# Changing an antibody Fv against beta-galactosidase

The target is beta-galactosidase from Gammaproteobacteria, possibly a single domain of it: MRKKAELHEQYIDIQLLLNGEERILFGMAGTARQCEEFHHEDDYQLCSAIENEQAIILKPGMFAVFMPGEPHKPGCVVGEPSEIKKVVVKIKVDLMA

The starting Fv, with its heavy chain (HC) and light chain (LC) each numbered sequentially: VH: QVQLQQSGAELVRPGTSVKMSCKAAGYPFALRRMGWIKQRPGHGLEWIGDIYPISGIANYNEKFKVKATLTADTSSVTAYMQLSSLTSEDSAIYYCTRRLFNRLDYWGQGTLVTVSA VL: DIVMTQSPSSLAMSVGQKVTLSCKSSQSLLFKESKINALAWYQQKPGQSPKMLVYFDNYRASGVPDRFIGSGSGTDFTLTISSVQAEDLADYFCQQALSSPLTFGAGTKLELK

Structure prediction before any mutation:
Amino acid sequence: MRKKAELHEQYIDIQLLLNGEERILFGMAGTARQCEEFHHEDDYQLCSAIENEQAIILKPGMFAVFMPGEPHKPGCVVGEPSEIKKVVVKIKVDLMA
Amino acid sequence: QVQLQQSGAELVRPGTSVKMSCKAAGYPFALRRMGWIKQRPGHGLEWIGDIYPISGIANYNEKFKVKATLTADTSSVTAYMQLSSLTSEDSAIYYCTRRLFNRLDYWGQGTLVTVSA
Amino acid sequence: DIVMTQSPSSLAMSVGQKVTLSCKSSQSLLFKESKINALAWYQQKPGQSPKMLVYFDNYRASGVPDRFIGSGSGTDFTLTISSVQAEDLADYFCQQALSSPLTFGAGTKLELK
């Protein structure tokens, strides 16, 4: 199954890799396409495409920050993900004011 | 509190352009979409488009794609809309509004544009 | 585009009466997984900008009095004002929140006798 991109509108998404390697595909805010039903209680929306999609490879000790509206597809690595450990932190945008 | 303060009324001639502003306060402007709505008597409310200020990427209603240009300046905390090639059909009140997914939770006071020969 | 049709176009009522405003969409506004209807209602008082009253069909926005009650399913939605007050003189617009382009009904004007 192809991984879908996700985005948030009320939270900043911080992903810190603790072990393994992870490829994350992402785009700028406003580049998500072919989006599905929005999940309001959990603040996410899934989308099938990212216009001008880019990639980053996280290594242990690295982190990525995804702002509201920035689509991202974490977990896009070749091989078995069983050794990947990461922490995901979500910060509500209203707390940044 | 969230506030959206729009620029004043415009009286302009057909064939010209107008640029209006929407200054935001009370929330992290760069991180929330800003939408724009047209209101004419008899035509109700029409969504023009929106912009993510952090990226500057706008998405438009196809009906307005040639007519409107949305921009944002995060340093001045201001969103802008330019309307080009004005005709009498562009005479309306235009609102900026904060968009959360598909909801419009805060609205500016509106900018009246009157296109007169 | 999803077409939103409101009725009546105008309505005159006395303070204390119950008012029911209708909004119909050209297609279902139901989010299939969450079972939530993607519909919002806005109030626009004379000389003012619109204000969100209700979202997801029946959730009242912060500060909106309990007399404003949204309901509906699929394509048929109502906004009920259980006991109209003088300050409820306004235009009322429904908006589909399912997909772009966002679209609105033409509005219902509520007048007091």
């Amino acid at each position: 199954m192809r991984k879908k991109a996700e985005l948030h509108e009320q939270y900043i998404d911080i992903q810190l890799l603790l072990n393994g390697e992870e490829r994350i595909l992402f785009g700028m805010a406003g580049t998500a396409r072919q989006c599905e039903e929005f999940h309001h209680e959990d603040d996410y929306q899934l989308c099938s495409a990212i216009e001008n999609e880019q990639a980053i490879i996280l290594k242990p000790g690295m982190f990525a920050v995804f702002m509201p509206g920035e689509p991202h597809k974490p977990g896009c690595v070749v091989g078995e993900p069983s050794e990947i450990k990461k922490v995901v932190v979500k910060i509500k945008v209203d707390l940044m004011a | 509190q969230v506030q959206l303060q729009q620029s004043g009324a415009e009286l302009v001639r057909p064939g010209t352009s107008v640029k209006m502003s929407c200054k935001a306060a009370g929330y992290p402007f760069a991180l929330r979409r800003m939408g724009w709505i047209k209101q004419r008597p008899g035509h109700g409310l029409e969504w023009i488009g929106d912009i993510y200020p952090i990226s500057g990427i706008a998405n438009y209603n196809e009906k307005f794609k040639v007519k409107a240009t949305l921009t944002a300046d995060t340093s001045s905390v201001t969103a802008y809309m330019q309307l080009s090639s004005l005709t009498s059909e562009d005479s309306a009140i235009y609102y900026c509004t904060r968009r959360l997914f598909n909801r419009l939770d805060y609205w500016g006071q509106g900018t009246l544009v009157t296109v007169s020969a | 585009d999803i077409v939103m049709t409101q009725s009546p176009s105008s309505l005159a009522m006395s303070v204390g009466q119950k008012v029911t405003l209708s909004c119909k969409s050209s297609q279902s506004l139901l989010f299939k997984e969450s079972k939530i209807n993607a519909l919002a209602w806005y109030q626009q008082k004379p000389g003012q900008s619109p204000k969100m009253l209700v979202y997801f069909d029946n959730y009242r926005a912060s500060g909106v009095p309990d007399r404003f009650i949204g309901s509906g399913s699929g394509t048929d939605f109502t906004l009920t004002i259980s006991s109209v007050q003088a300050e409820d003189l306004a235009d009322y617009f429904c908006q589909q929140a399912l997909s772009s382009p966002l679209t609105f009904g033409a509005g219902t004007k509520l007048e007091l006798k």

All structures here are predicted, and every verdict on binding is computed from them rather than measured.

## 1. HC serine 55 to isoleucine

HC Ser55, in CDR-H2, lies against target Met28 and Ala29 and hydrogen-bonds to the Ala29 backbone. With isoleucine here, the binder is predicted to hold the target far less firmly. The mutant has no reliable placement, so I can only infer that losing the hydroxyl, or adding branched bulk so near the target backbone, spoils the fit. The starting design remains the template.

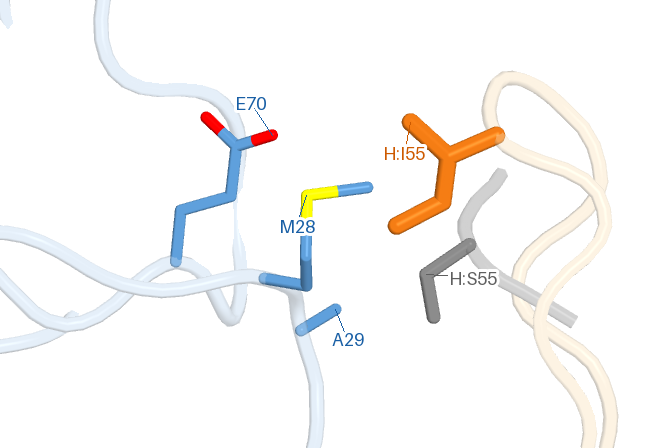
HC serine 55 to isoleucine near target Met28 and Ala29, with the old side chain gray, the new one orange and the target blue. These views use one predicted model apiece and draw its polar contacts as dashes; only those that persist from model to model count as bonds in the text.

## 2. LC phenylalanine 56 to glutamine

LC Phe56, in CDR-L2, rests against target His40. The predicted effect of glutamine on binding is strongly detrimental. The complex becomes too uncertain to read contacts from, but a flexible amide is probably a poor substitute for a flat ring beside histidine.

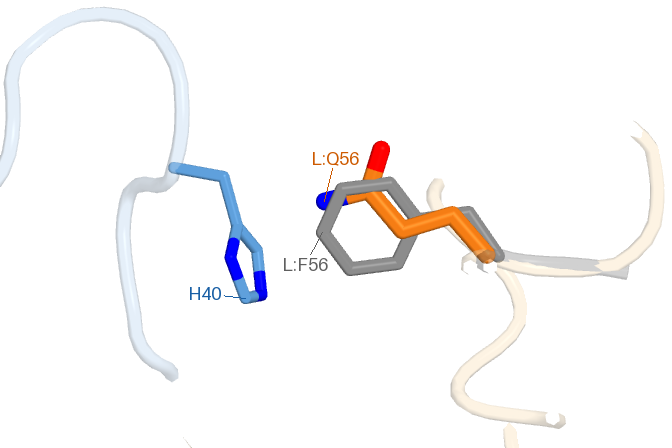
LC phenylalanine 56 to glutamine, overlaid on the template's pose beside target His40.

## 3. HC proline 28 to tyrosine, LC phenylalanine 56 to tyrosine

HC Pro28, in CDR-H1, touches target Val93 and Ala97, while LC Phe56 meets His40. For this double mutant, the predicted strength of binding persists, and the template stays.

HC Tyr28 lies along target Met96 and Ala97 and hydrogen-bonds to their backbones. LC Tyr56 keeps the His40 contact, consistent with a need for a ring there, though the two changes could mask each other.

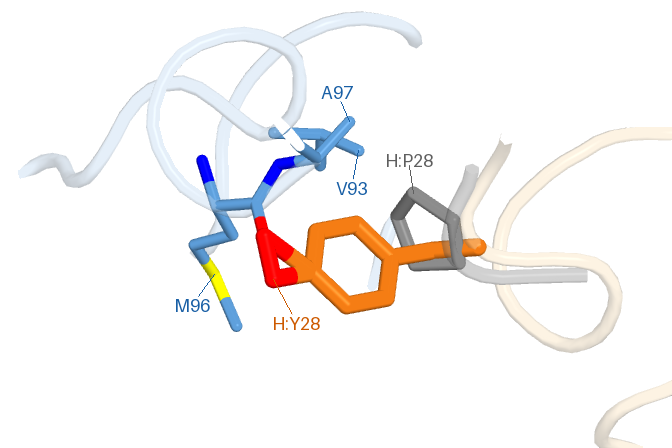
HC proline 28 to tyrosine, with target Val93, Met96 and Ala97.

## 4. HC arginine 32 to lysine

HC Arg32, in CDR-H1, only grazes target Glu9 and Asp94. The short version for lysine: likely no change in binding. HC Lys32 forms a salt bridge with Asp94, but either positive side chain seems to suit these acidic neighbours, and the template keeps arginine.

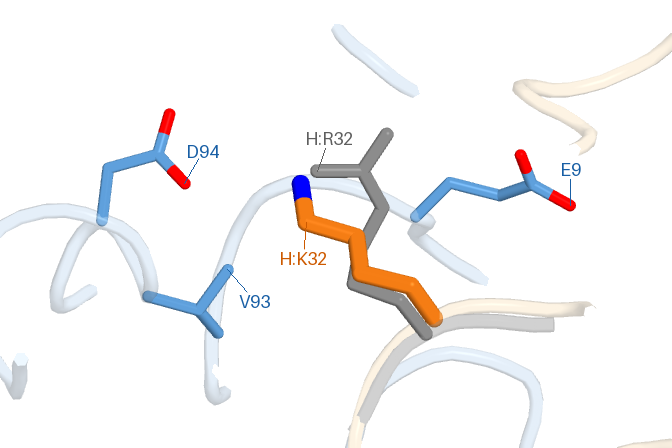
HC arginine 32 to lysine, with target Glu9, Val93 and Asp94.

## 5. HC phenylalanine 101 to arginine

HC Phe101, in CDR-H3, sits against target Glu9 and Phe38, and its backbone hydrogen-bonds to Glu9. Here arginine lowers predicted binding sharply, leaving no dependable model of the complex. A positive charge looks attractive near glutamate, but this spot apparently needs an aromatic surface more.

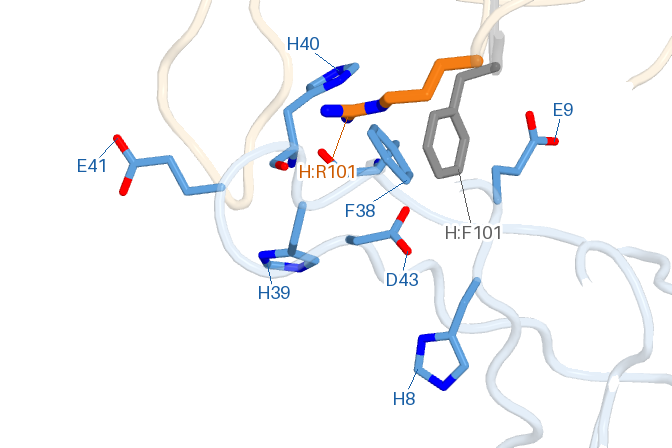
HC phenylalanine 101 to arginine, overlaid on the template's pose near target Glu9, Phe38 and Asp43.

## 6. HC arginine 33 to asparagine

HC Arg33, in CDR-H1, forms a salt bridge with target Glu9. For the asparagine mutant, the predicted result is a large loss relative to the template. No convincing binding mode emerges. Asparagine is short and neutral, so it presumably leaves the carboxylate without its partner.

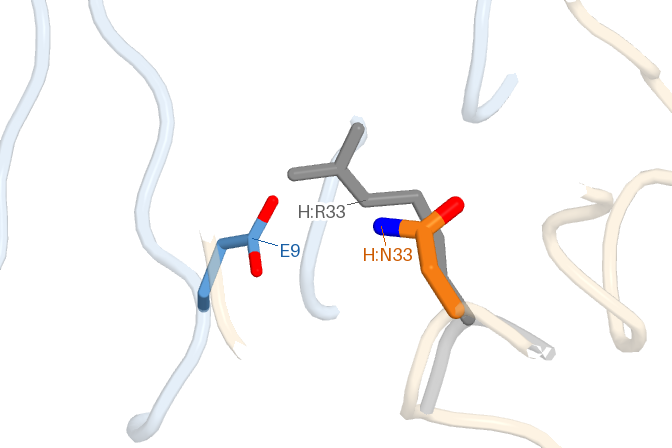
HC arginine 33 to asparagine, overlaid on the template's pose beside target Glu9.

## 7. LC phenylalanine 31 to isoleucine

LC Phe31, in CDR-L1, leans on target Glu37. With isoleucine, the binder is expected to hold the target about as firmly, and the change is not kept.

LC Ile31 touches target Phe38 instead. HC Phe101 gains contact with target Tyr44 and Gln45, while LC Glu33 settles against target Glu37 and loses its hydrogen bond to His39. These shifts may simply cancel.

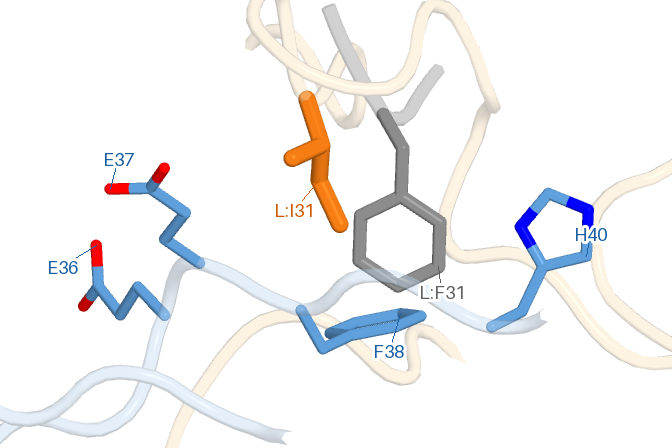
LC phenylalanine 31 to isoleucine, with target Glu37 and Phe38.

## 8. HC tyrosine 52 to tryptophan, LC leucine 98 to tyrosine

HC Tyr52, in CDR-H2, hydrogen-bonds to target Glu9 and covers Ala29, Gly30 and Gly69. LC Leu98, in CDR-L3, has no consistent target contact. The computed effect of the pair on binding is favorable, and both changes enter the template.

HC Trp52 gives up the hydrogen bond and lies against target Glu9, Ala29, Pro68 and Gly69. A broad indole plausibly suits a surface of such small residues. LC Tyr98 still makes no lasting contact, but could act indirectly, so neither change can take the credit alone.

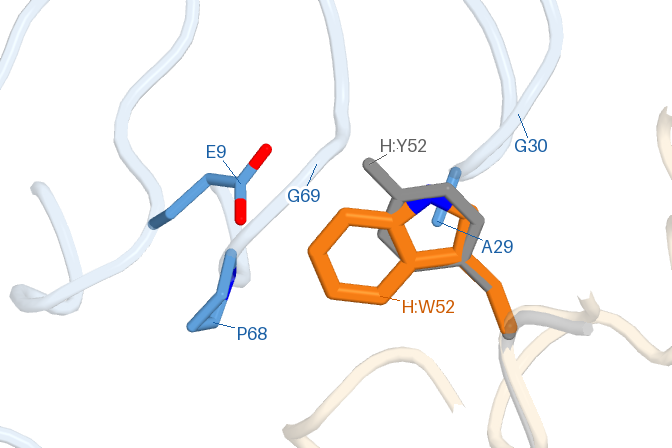
HC tyrosine 52 to tryptophan, with target Glu9, Ala29, Pro68 and Gly69.

## 9. HC leucine 100 to phenylalanine

HC Leu100, in CDR-H3, touches target Gln10. For the phenylalanine mutant, modelled binding strength holds level. The ring reaches both Glu9 and Gln10, but extra hydrophobic surface probably earns little against these polar residues. Leucine stays.

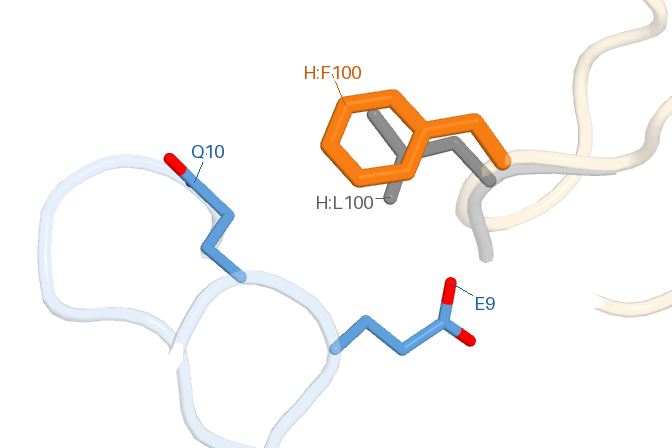
HC leucine 100 to phenylalanine, with target Glu9 and Gln10.

## 10. HC serine 55 to valine, HC asparagine 59 to valine

Both residues sit in CDR-H2 and hydrogen-bond to the target backbone, HC Ser55 at Ala29 and HC Asn59 at Gly30. Ser55 also touches target Met28. In short, the pair likely binds much worse.

The mutant cannot be placed with confidence. Valine side chains can make neither hydrogen bond, and the result echoes isoleucine at HC 55, although the share due to HC 59 is unknown.

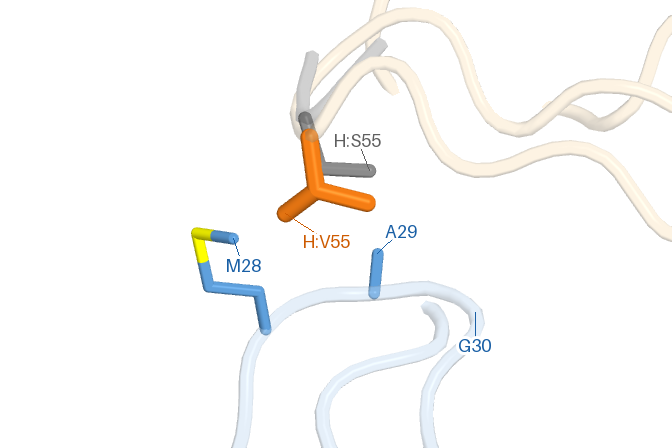
HC serine 55 to valine, overlaid on the template's pose near target Met28, Ala29 and Gly30.

## 11. HC arginine 33 to lysine

HC Arg33 still pairs with target Glu9. Here lysine keeps predicted binding steady, and the template is unchanged. HC Lys33 preserves the salt bridge. Set beside asparagine, this suggests that the position needs a positive charge with enough reach.

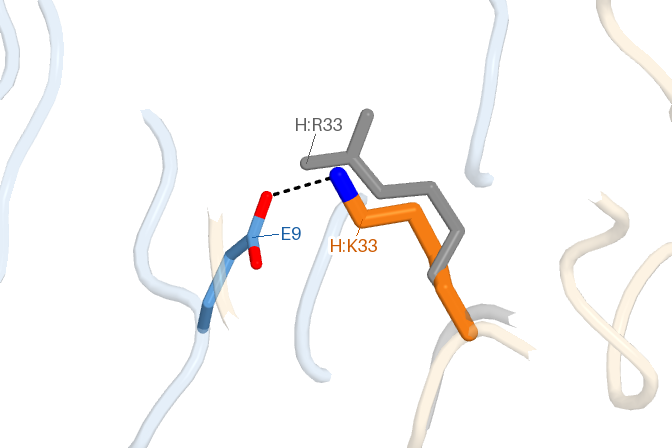
HC arginine 33 to lysine, with target Glu9.

## 12. HC arginine 32 to aspartate, HC isoleucine 54 to leucine

In the current template, HC Arg32 forms a salt bridge with target Asp94 and hydrogen-bonds to the Glu9 backbone. HC Ile54, in CDR-H2, touches target Met67. The double mutant shows a large predicted loss of binding relative to the template.

There is no trustworthy pose to inspect. I suspect repulsion between the new aspartate and the target's acids, but leucine might also fit Met67 poorly.

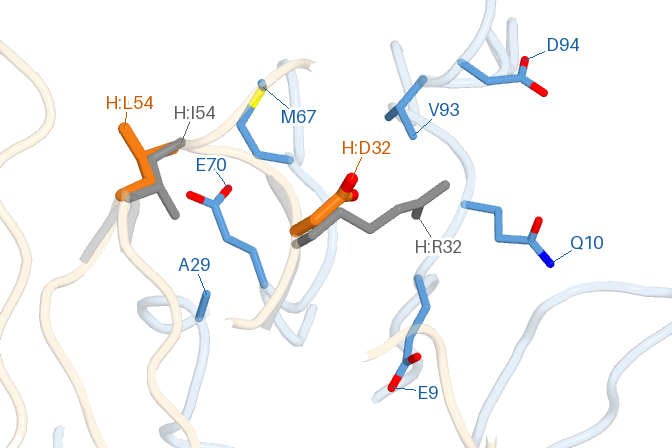
HC arginine 32 to aspartate and HC isoleucine 54 to leucine, with target Glu9, Met67 and Asp94.

## 13. HC phenylalanine 101 to tryptophan

HC Phe101 retains its contacts with target Glu9 and Phe38, including the backbone hydrogen bond. With tryptophan, the binder is predicted to hold the target more firmly, and this mutant becomes the template.

HC Trp101 keeps those interactions, extends to target Leu7, His8, His40, Tyr44 and Gln45, and both touches and hydrogen-bonds to Asp43. The indole seems to fill space that phenylalanine leaves open, while offering an NH donor.

The light chain adjusts too. LC Tyr59 gains contact with target His40 and a hydrogen bond to Glu41, while LC Ser34 loses a hydrogen bond to Glu37 and LC Glu33 comes near the like-charged Glu36.

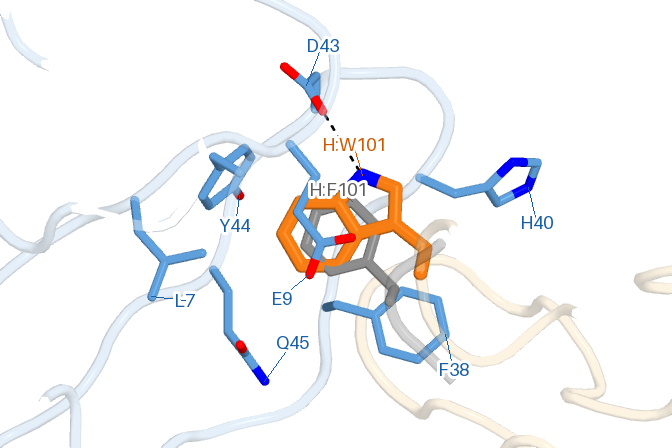
HC phenylalanine 101 to tryptophan, with target Leu7, Glu9, Phe38, His40, Asp43, Tyr44 and Gln45.

## 14. HC leucine 100 to asparagine

HC Leu100 now lies against target Glu9 and Gln10. The predicted effect of asparagine on binding is neutral, so leucine stays. HC Asn100 and HC Arg32 both gain hydrogen bonds to Gln10, while HC Leu31 loses contact with target Met67. With phenylalanine also tolerated, HC 100 looks permissive.

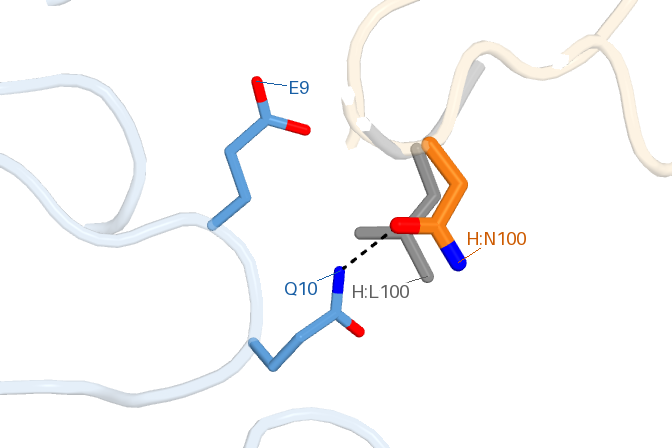
HC leucine 100 to asparagine, with target Glu9 and Gln10.

## 15. LC isoleucine 36 to glutamine

LC Ile36, in CDR-L1, just brushes target His40. For the glutamine mutant, the expected strength of binding persists, and the template stands. LC Gln36 hydrogen-bonds to His40, perhaps merely replacing bonds that both would otherwise make to water.

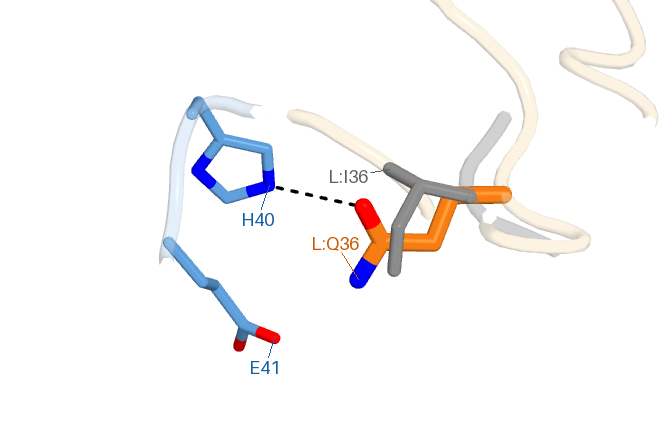
LC isoleucine 36 to glutamine, with target His40 and Glu41.

## 16. HC proline 28 to alanine, HC arginine 32 to methionine

HC Pro28 rests on target Val93, Met96 and Ala97, and HC Arg32 pairs with Asp94. The short version for these changes: likely no difference in binding, and neither is kept.

HC Ala28 only skims target Val93 and Ala97, and HC Met32 makes a faint contact with Val93. HC Leu31 picks up target Met96, which may compensate. The Asp94 salt bridge appears dispensable, at least in this combination.

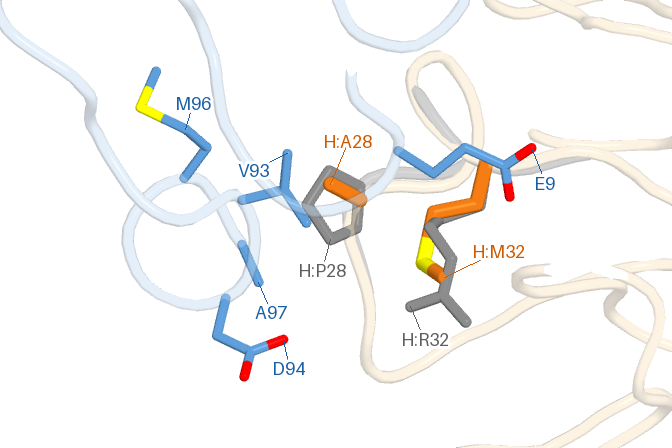
HC proline 28 to alanine and HC arginine 32 to methionine, with target Val93, Asp94, Met96 and Ala97.

## 17. HC arginine 32 to aspartate

This time HC Arg32, the partner of target Asp94, is changed alone. Here aspartate lowers computed binding steeply, and the complex has no credible pose. This change is therefore enough to explain mutant 12, leaving leucine at HC 54 unjudged. Since lysine and methionine are tolerated, the likely problem is negative charge near target Asp94 and Glu9.

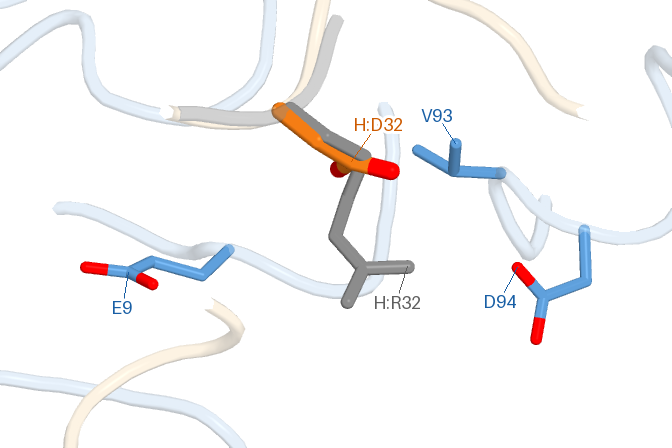
HC arginine 32 to aspartate, overlaid on the template's pose near target Glu9, Val93 and Asp94.

## 18. LC tyrosine 59 to aspartate

LC Tyr59, in CDR-L2, touches target His40 and hydrogen-bonds to Glu41. For the aspartate mutant, predicted binding is at parity with the template, which keeps tyrosine. LC Asp59 loses both interactions and sits near the like-charged Glu41. The contacts do not explain why this costs so little.

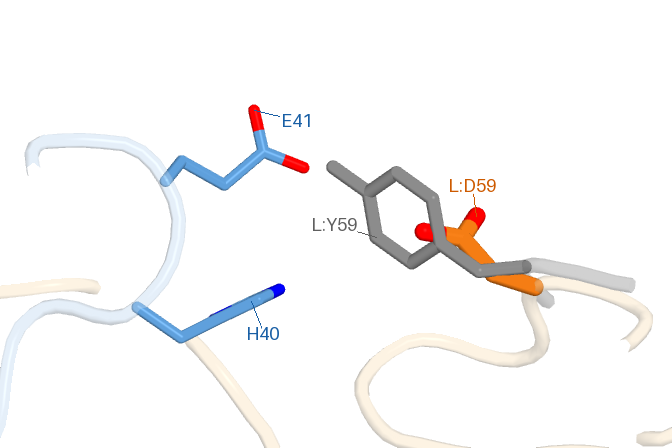
LC tyrosine 59 to aspartate, with target His40 and Glu41.

## The resulting design

The best design is mutant 13, carrying HC tyrosine 52 to tryptophan, HC phenylalanine 101 to tryptophan and LC leucine 98 to tyrosine. Its interface is modelled with confidence, and it is predicted to bind far better than the starting Fv.

Its sequence: VH: QVQLQQSGAELVRPGTSVKMSCKAAGYPFALRRMGWIKQRPGHGLEWIGDIWPISGIANYNEKFKVKATLTADTSSVTAYMQLSSLTSEDSAIYYCTRRLWNRLDYWGQGTLVTVSA VL: DIVMTQSPSSLAMSVGQKVTLSCKSSQSLLFKESKINALAWYQQKPGQSPKMLVYFDNYRASGVPDRFIGSGSGTDFTLTISSVQAEDLADYFCQQAYSSPLTFGAGTKLELK

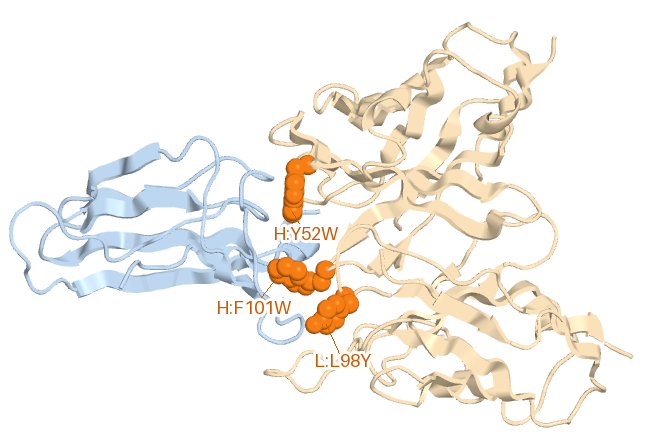
The whole final complex, with the target pale blue, the binder pale orange and the side chains that differ from the start as orange spheres.

## What this target wants from a binder

The predictions favor an interface built around target Glu9 and the loop containing Phe38 and His40. HC 33 needs arginine or lysine to pair with Glu9. HC 101 needs an aromatic, preferably tryptophan, which spreads across both regions and hydrogen-bonds to Asp43. Tryptophan at HC 52, over target Ala29, Pro68 and Gly69, is also favored, though tested only alongside tyrosine at LC 98. HC 55 does best as serine beside the target's Ala29 backbone, and LC 56 as an aromatic against His40.

HC 28, HC 100, LC 31, LC 36 and LC 59 appear more forgiving, and new hydrogen bonds at several of them bring no predicted gain. The models argue against branched hydrophobic residues at HC 55, glutamine at LC 56, arginine at HC 101, a short neutral residue at HC 33 and aspartate at HC 32.